Mutating a nanobody against an alginate lyase domain protein

The target was an alginate lyase domain-containing protein from Rhodobacterales, and the sequence used may represent only one domain of it.

Target sequence: MLNLSHNANLALAIGSANWILARFAAWDDDRKAWDFVNAVWAEMSEDYACTHYYPPDDEWRGPIRGSIVTAMTILFDALDERGNNPTMADRSTWMDNFAHHVITPIGPYEIWFEQIVRRFERTHSWEAEGWPKPDLFDDRFPQGRVLSPEALDPEIDYRPEAAPDALRRYVDRLRRDGNLFVLDADEVADSQGRRR

Starting nanobody (VHH, 120 residues): QVQLQESGGGLVQPGGSLRLSCAASGSIFMIFAMGWYRQAPGKQREQVATILYDGETGYADSVKGRFTISRDNAKNTVYLQMNSLKPEDTAVYYCNAYAFSGSWELEESWGQGTQVTVSS

Folding the sequences together gives this model.
């Protein structure tokens, strides 16, 4: 979604990935995929990052686990992206296109996606973020304000100004609960060569 | 969080019937799937029946034609109708659900289990 900030597109991609995981949850209970998708929120955090995850090759094939790996790969590739690059808008679009391919019935997903996109157009668009229109001297893609997981809940009174504290609490909880994909400041420093 | 409450277990003779119920409550945005697992003593927990959001169902081969899963979406409740029960159906039956809760995370929730005993 080119009219949304980098961070808003990342949040959309996480949300669409969660729908894909949920679609297949009854057939595949590997919690590492869920833990990885949740850990991607750490990419918006100042104190944490998400590490890459490569599932074992021999167990991640077929129409169910292959679909889960495809969603994880779109998010995996997004870990190397930064706000000056419009590719995050492509990542959210590719995830949405893939969700349309694998989710049945598609109606509840489409209702959710439309509600969230309309919310983000009001709160995380280029205009809403106060970002200038591109010109010959400044054509940067806006990083935008950080989001937190409640931004994806269409039933709340969404307050984007609360997101930095909510995100910090969320990622802190993932870390304390033993999420293996959330890296702290020391681990981020050690892992600079692992984020390729 | 999602809480699951099971009922309907008991003792029955071979060839008999039981109906299990499982109601979901708590902070629920959407339930994608509910189902039943069972665990006999000394065995691993096995999937018995699953019903998806769209109404699609799946059954273990050992129960096909004898068990029927159904749901009431208005009550967030799933049922397992068990007919033609056999001694090998004796187990603790667990309800589970896959749902988005208010934290917008995918959660798997389990009930406490209900005993089904089929004895001649």
């Amino acid at each position: 979604m080119l009219n949304l900030s980098h961070n808003a597109n990342l949040a959309l991609a996480i949300g669409s990935a969660n729908w894909i995981l949920a679609r297949f949850a009854a057939w595949d209970d590997d919690r590492k995929a869920w833990d990885f998708v949740n850990a991607v929120w750490a990419e918006m955090s100042e104190d944490y990052a998400c590490t890459h995850y490569y599932p074992p090759d021999d167990e991640w094939r077929g129409p169910i686990r292959g679909s889960i790996v495809t969603a994880m790969t779109i998010l995996f590739d997004a870990l190397d992206e930064r706000g000056n690059n419009p590719t995050m808008a492509d990542r959210s679009t590719w995830m949405d296109n893939f969700a349309h391919h694998v989710i049945t019935p598609i109606g509840p997903y489409e209702i959710w996606f439309e509600q969230i996109v309309r919310r983000f157009e009001r709160t995380h668009s280029w205009e809403a973020e106060g970002w200038p229109k591109p010109d010959l001297f400044d054509d940067r893609f806006p990083q935008g304000r950080v989001l937190s997981p409640e931004a994806l809940d269409p039933e709340i009174d969404y307050r984007p100004e609360a997101a930095p504290d909510a995100l910090r609490r969320y990622v802190d909880r993932l870390r304390r609960d033993g999420n293996l994909f959330v890296l702290d400041a020391d681990e981020v420093a050690d892992s600079q060569g692992r984020r390729r | 969080q999602v809480q699951l409450q099971e009922s309907g277990g008991g003792l029955v003779q071979p060839g008999g019937s039981l109906r299990l119920s499982c109601a979901a409550s708590g902070s629920i945005f959407m339930i994608f799937a509910m189902g039943w697992y069972r665990q006999a003593p000394g065995k691993q927990r096995e999937q018995v029946a699953t019903i998806l959001y769209d109404g699609e169902t799946g059954y273990a081969d050992s129960v096909k034609g004898r068990f029927t899963i159904s749901r009431d979406n208005a009550k967030n409740t799933v049922y397992l109708q068990m007919n033609s029960l056999k001694p090998e159906d004796t187990a603790v039956y667990y309800c589970n659900a896959y749902a988005f809760s208010g934290s917008w995370e995918l959660e798997e929730s389990w009930g406490q289990g209900t005993q089904v005993t089929v004895s001649s």

The site was largely helical. It included the target's Trp19, Trp27, Trp34 and Trp112, the small residues Ala22, Ala25 and Ala26, and the charged Arg31. Target loops supplied Pro105 and an acidic stretch, Asp153, Pro154 and Glu155. The nanobody met this surface with all three of its binding loops, CDR1, CDR2 and CDR3.

All structures and binding effects described here were predicted by computer, and none is an experimental finding. Residues are numbered sequentially along each chain, without an antibody numbering scheme. Mutations are always in the binder, and each variant was compared with its parent, the best design up to that point.

1. Y53F + D54T, in CDR2, was expected to be a much weaker binder than the starting design. The binder's Tyr53 had rested on the target's Pro105 and Pro108, with Asp54 also against Pro105. The variant lost a hydroxyl and a negative charge here and could not be placed reliably on the target, so neither mutation could be singled out.

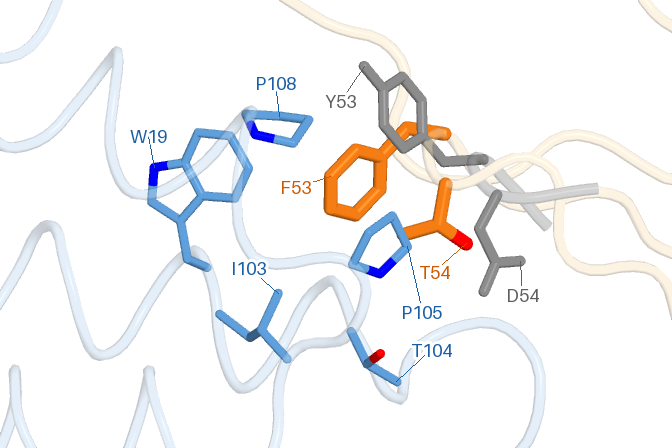
Y53F + D54T near the target's Pro105 and Pro108, with old side chains in gray, new ones in orange and target residues in blue. Dashes in these pictures mark polar contacts in a single prediction; only those that persist from model to model count as bonds in the text.

2. For Y53L + F100K, the predicted effect was strongly negative. The binder's Phe100, in CDR3, had lain against the target's Asn18, Trp19 and Ala22. A charged lysine would plausibly suit that mostly nonpolar patch poorly, but the ring at binder position 53 was removed too, and no dependable complex emerged to separate the two effects.

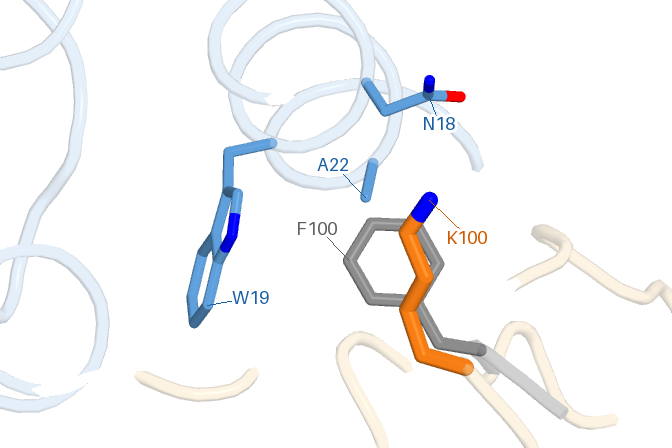
F100K beside the target's Asn18, Trp19 and Ala22.

3. E105F + E108Q, both in CDR3, was expected to bind far more weakly. The binder's Glu105 had formed a hydrogen bond with the target's Tyr170 and a salt bridge with Arg173, while binder Glu108 had paired with target Arg31. Neutral replacements cannot form salt bridges, which may explain why the variant found no well-defined position.

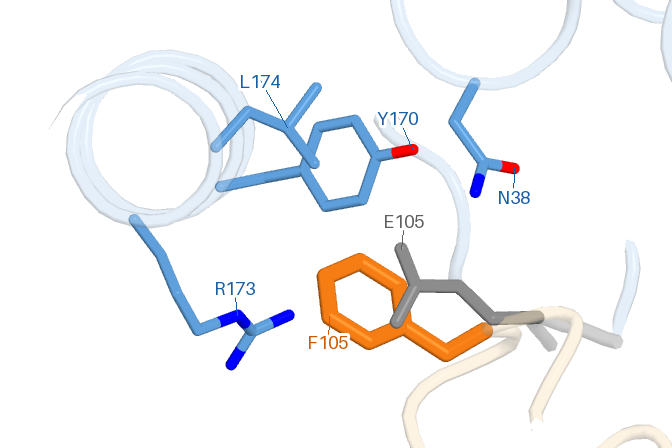
E105F with the target's Asn38, Tyr170, Arg173 and Leu174.

4. F29Y, in CDR1, had a positive predicted effect and became the parent. The new ring lay against the target's Pro154 and Glu155, as the old one had. Elsewhere, the binder's Tyr53 traded its contact with target Pro108 for a hydrogen bond to the Pro105 backbone. The added hydroxyl may suit the polar surroundings, although it showed no hydrogen bond of its own.

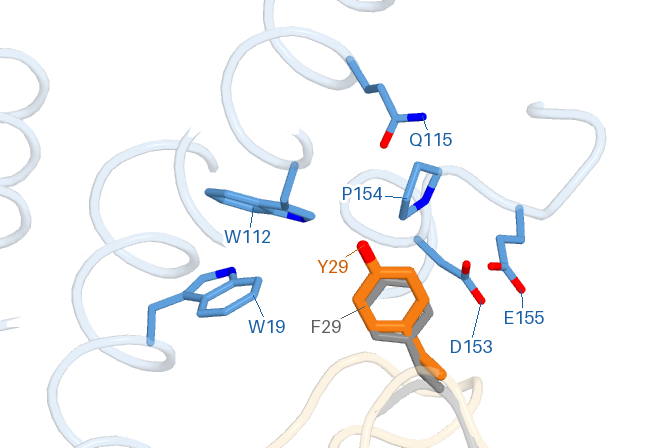
F29Y among the target's Trp19, Trp112, Pro154 and Glu155.

5. Y98I + E105V was expected to be a much weaker binder. The binder's Tyr98, in CDR3, had covered the target's Ala25, Ala26 and Trp34 and hydrogen-bonded to Arg31, whereas isoleucine reached only Ala25 and Trp34. Binder Val105 touched target Pro149 and Tyr170 but lacked the glutamate's hydrogen bond and salt bridge. Either set of losses could have mattered.

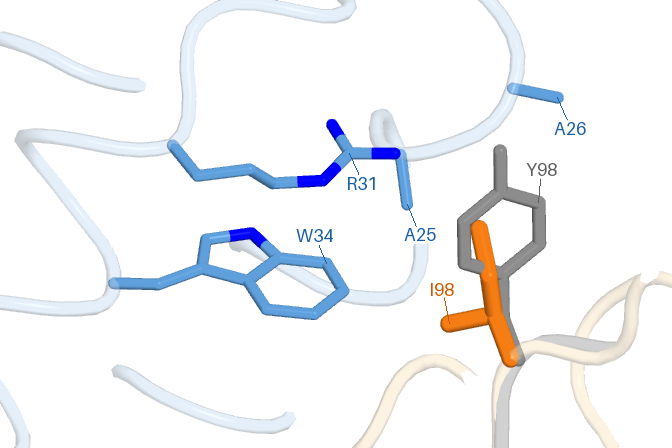
Y98I with the target's Ala25, Ala26, Arg31 and Trp34.

6. The predicted effect of D54Y + S103M was negative. The binder's Tyr54 reached target Pro108 as well as Pro105, and Met103 met target Tyr170, where serine had only grazed Pro149. However, binder Met30 left Pro108 and binder Tyr53 lost its hold on Pro105. The added bulk seemed to displace existing contacts.

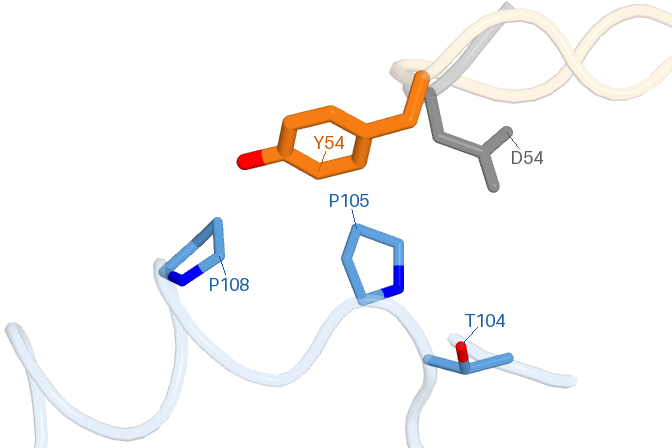
D54Y near the target's Thr104, Pro105 and Pro108.

7. With Y29L + W104G, a far weaker binder was expected. The binder's Leu29 kept target Pro154 but lost Glu155. In CDR3, Trp104 had leaned on the target's Trp19, Trp112 and Leu152, whereas glycine made only glancing contacts elsewhere. The nanobody settled differently, loosening CDR2 from target Pro105. Both the missing rings and glycine's flexibility could have contributed.

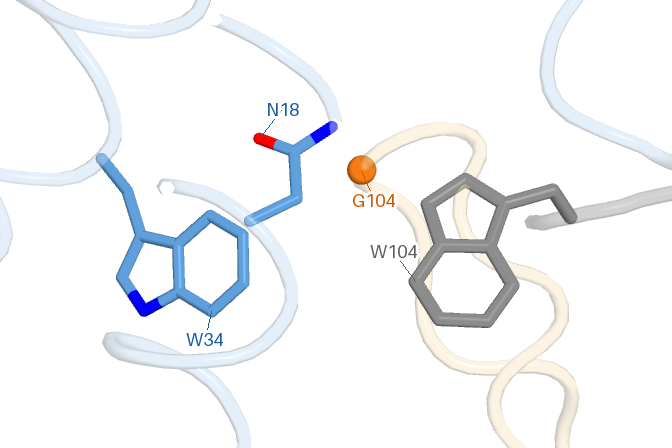
W104G near the target's Asn18 and Trp34, with the old binder superimposed on the new pose.

8. G58K + S103A was expected to be a stronger binder and was carried forward. In CDR2, Gly58 had made no lasting contact, but lysine lay along the target's Trp27 and hydrogen-bonded to the Ala26 backbone. Its long chain and terminal amine suit such a pairing of ring and carbonyl. Binder Ala103 only brushed the target around Asp153, while binder Tyr29 gained target Trp19 and Tyr53 exchanged its backbone hydrogen bond for contact with target Pro108. Neither mutation was tested alone, so the credit remained shared.

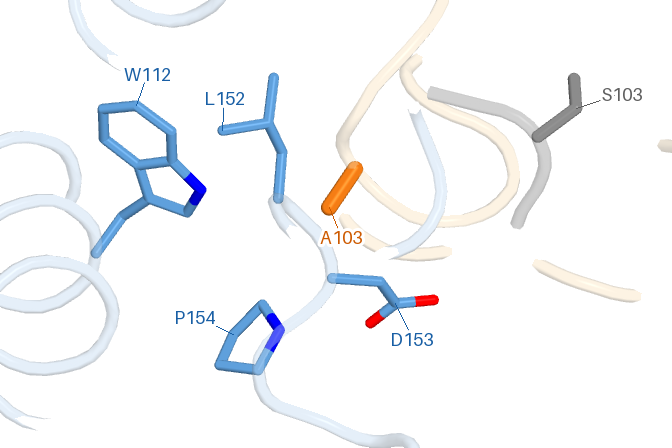
S103A near the target's Trp112, Leu152, Asp153 and Pro154, with the old binder superimposed on the new pose.

9. Y29R + E108R had a negative predicted effect. The binder's Arg29 formed salt bridges with the target's Asp153 and Glu155 but gave up the tyrosine's contacts with Trp19, Trp112 and Pro154. Binder Arg108 paired with target Asp29, replacing the glutamate's bridge to Arg31. The new charge pairs apparently did not repay what was lost.

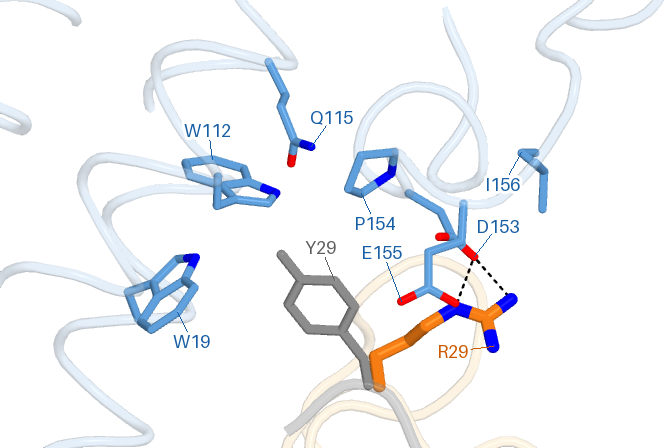
Y29R with the target's Trp19, Trp112, Asp153, Pro154 and Glu155.

10. Y29M on its own was expected to weaken binding greatly. Methionine only skimmed the target's Asp153, where tyrosine had engaged Trp19, Trp112, Pro154 and Glu155. The binder's Lys58 also lost its hydrogen bond to target Ala26. A flexible, nonpolar chain was apparently a poor substitute for the tyrosine ring.

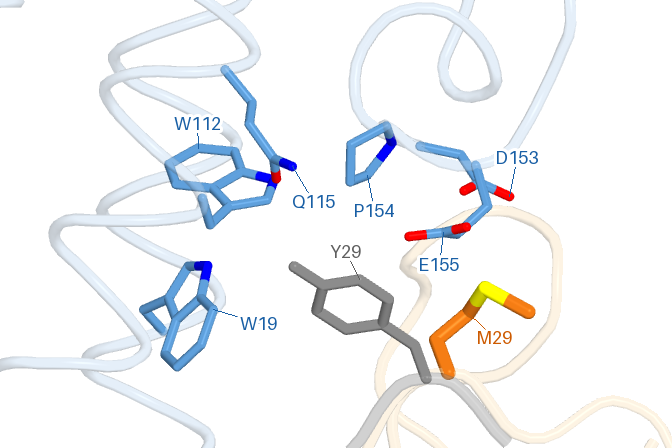
Y29M among the target's Trp19, Trp112, Asp153, Pro154 and Glu155.

11. For G102R + W104A, both in CDR3, the predicted effect was positive, and this variant became the parent. The binder's Gly102 had scarcely reached target Asp153, whereas arginine lay against Asp153 and Glu150 and formed a salt bridge with the latter. Binder Ala104 kept the backbone hydrogen bond to target Asn18 and fitted against Gly15, Trp112 and Leu152. It may have freed room for the arginine, since the tryptophan had contacted the same acidic residues, but the mutations were not separated. Binder Glu105 lost its hydrogen bond to target Tyr170.

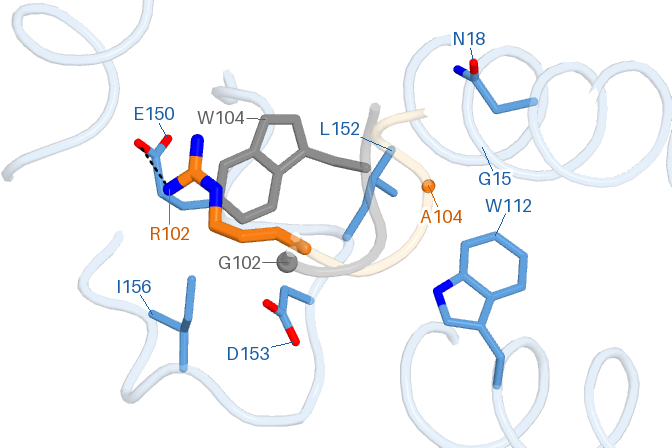
G102R + W104A with the target's Gly15, Asn18, Trp112, Glu150, Leu152 and Asp153.

12. E107V, in CDR3, was expected to be a much weaker binder. Both glutamate and valine made only marginal contact with the target's Trp34, so direct contacts did not explain the result. The branched valine may have altered the loop, since binder Phe100 lost target Ala22 and binder Arg102 switched its salt bridge from Glu150 to Asp153.

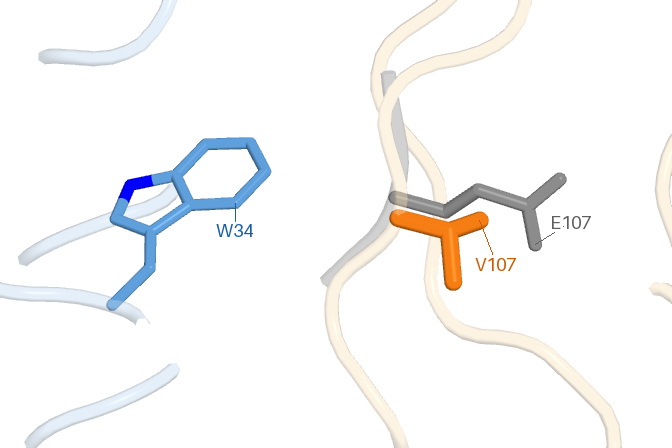
E107V beside the target's Trp34.

13. Y98F left predicted binding essentially unchanged, and the parent was retained. Phenylalanine covered the target's Ala25, Ala26 and Trp34 just as tyrosine had, but could not hydrogen-bond to Arg31. This suggested that the hydroxyl was dispensable as long as the ring remained.

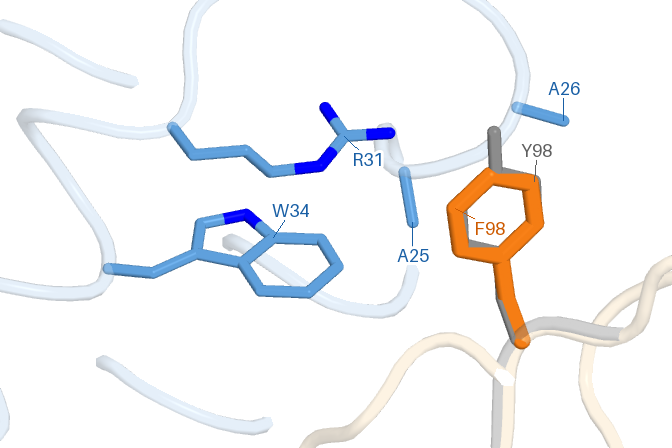
Y98F with the target's Ala25, Ala26, Arg31 and Trp34.

14. M30V, in CDR1, had a large negative predicted effect. Methionine had spanned the target's Trp19 and Pro108, while the shorter valine reached only Trp19. Binder Tyr53 gained contacts nearby, but Tyr98 lost target Trp34 and Arg102 lost its salt bridge to target Glu150. The length of the side chain probably helped to seat the whole binder.

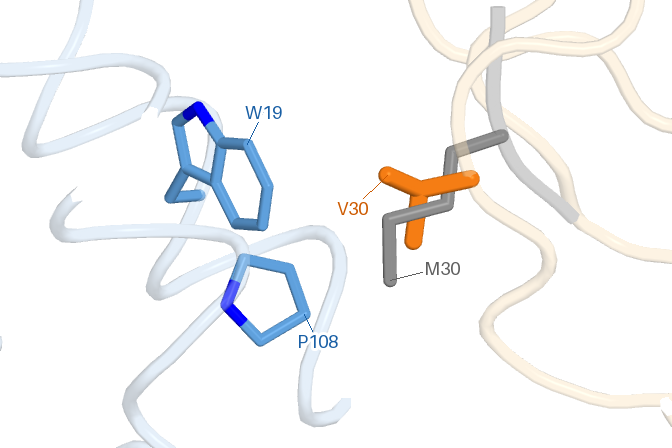
M30V with the target's Trp19 and Pro108.

15. A much weaker binder was expected from Y29L + M30S. The parent's two residues had together covered the target's Trp19, Pro108, Pro154 and Glu155. With both shortened, no trustworthy complex was obtained, consistent with the earlier single replacements at these CDR1 positions.

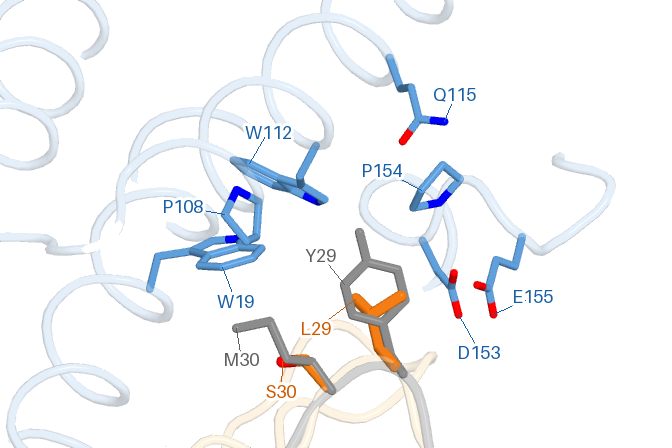
Y29L + M30S near the target's Trp19, Pro108, Pro154 and Glu155, with the variant superimposed on the earlier design's pose.

16. The predicted effect of A33P, in CDR1, was strongly negative. The binder's Ala33 had made only slight contact with the target's Ala26, and the variant's placement was uncertain. Proline restricts the backbone and removes an amide hydrogen, so a disturbed local structure was a likelier cause than the loss of that contact.

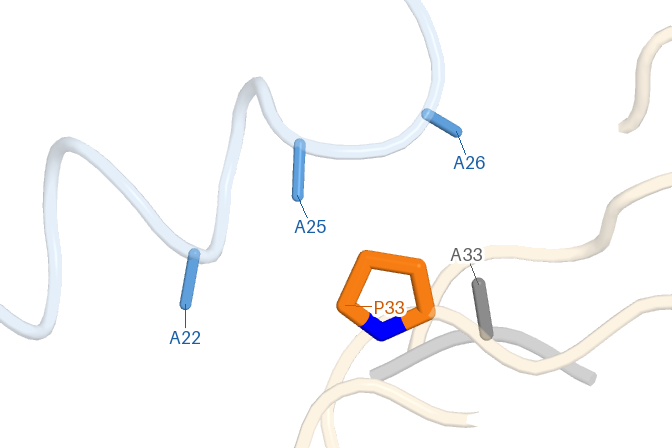
A33P near the target's Ala22, Ala25 and Ala26.

17. Y29F, which restored the original residue, was expected to bind far more weakly. The tyrosine had contacted the target's Trp19, Pro154 and Glu155, and without its hydroxyl no reliable complex was predicted. This agreed in direction with variant 4, though the contacts did not explain the size of the loss. The starting design had accommodated phenylalanine, so the cost seemed to depend on the other mutations.

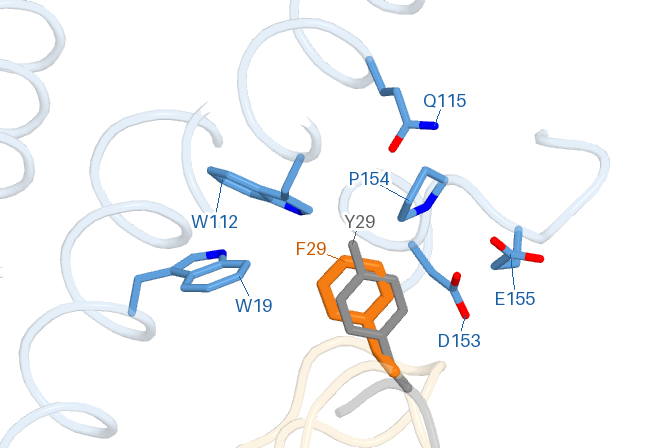
Y29F among the target's Trp19, Trp112, Pro154 and Glu155.

18. E56I, in CDR2, had a large negative predicted effect. The binder's Glu56 had only grazed the target's Trp27, and the variant could not be positioned with confidence. A branched, hydrophobic residue may have suited the loop poorly, but the contacts offered no explanation.

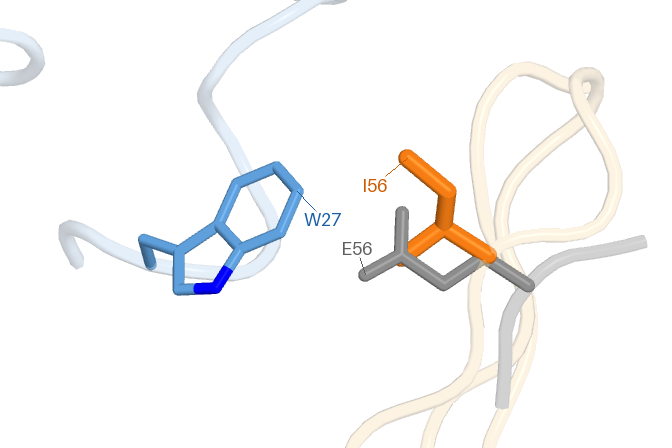
E56I beside the target's Trp27.

The best design overall was variant 11, which carried F29Y + G58K + G102R + S103A + W104A. It was expected to be a much stronger binder than the starting nanobody, and its interface was predicted with confidence.

Final sequence: QVQLQESGGGLVQPGGSLRLSCAASGSIYMIFAMGWYRQAPGKQREQVATILYDGETKYADSVKGRFTISRDNAKNTVYLQMNSLKPEDTAVYYCNAYAFSRAAELEESWGQGTQVTVSS

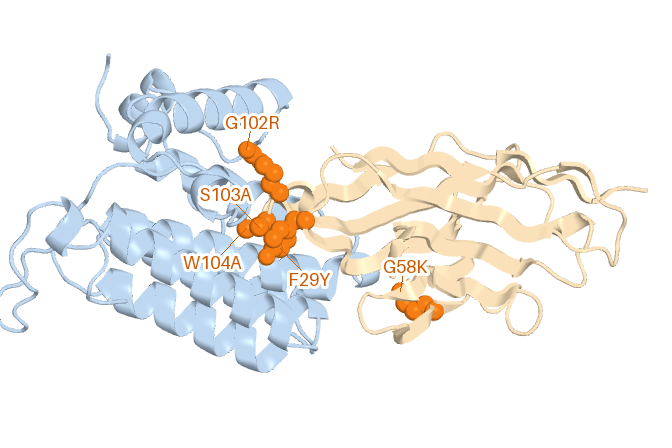
The final complex, with the target in pale blue, the binder in pale orange and side chains that differ from the start as orange spheres.

The predictions favored a core of aromatic and nonpolar side chains over the target's helices. In the binder, this meant tyrosine at 29 against target Trp19, Pro154 and Glu155, a long methionine at 30 reaching Pro108, and either tyrosine or phenylalanine at 98 over Ala25, Ala26 and Trp34. Binder Phe32, Phe100 and Leu106 surrounded target Ala22, while Leu52 met Trp27 and Tyr53 met Pro105 and Pro108, although none of these was tested alone.

Around that core, the favored design had lysine at 58 toward the target's Ala26 backbone and Trp27, arginine at 102 toward Glu150, alanines at 103 and 104, and glutamate at 108 opposite Arg31. The evidence for these came only from paired mutations.

The predictions argued against replacing the binder's Tyr29, even to gain salt bridges, and against shortening Met30 or adding bulk at 54 and 103 together. They also disfavored proline at 33 and branched hydrophobic residues in place of Glu56 or Glu107, positions that mattered despite making little contact with the target.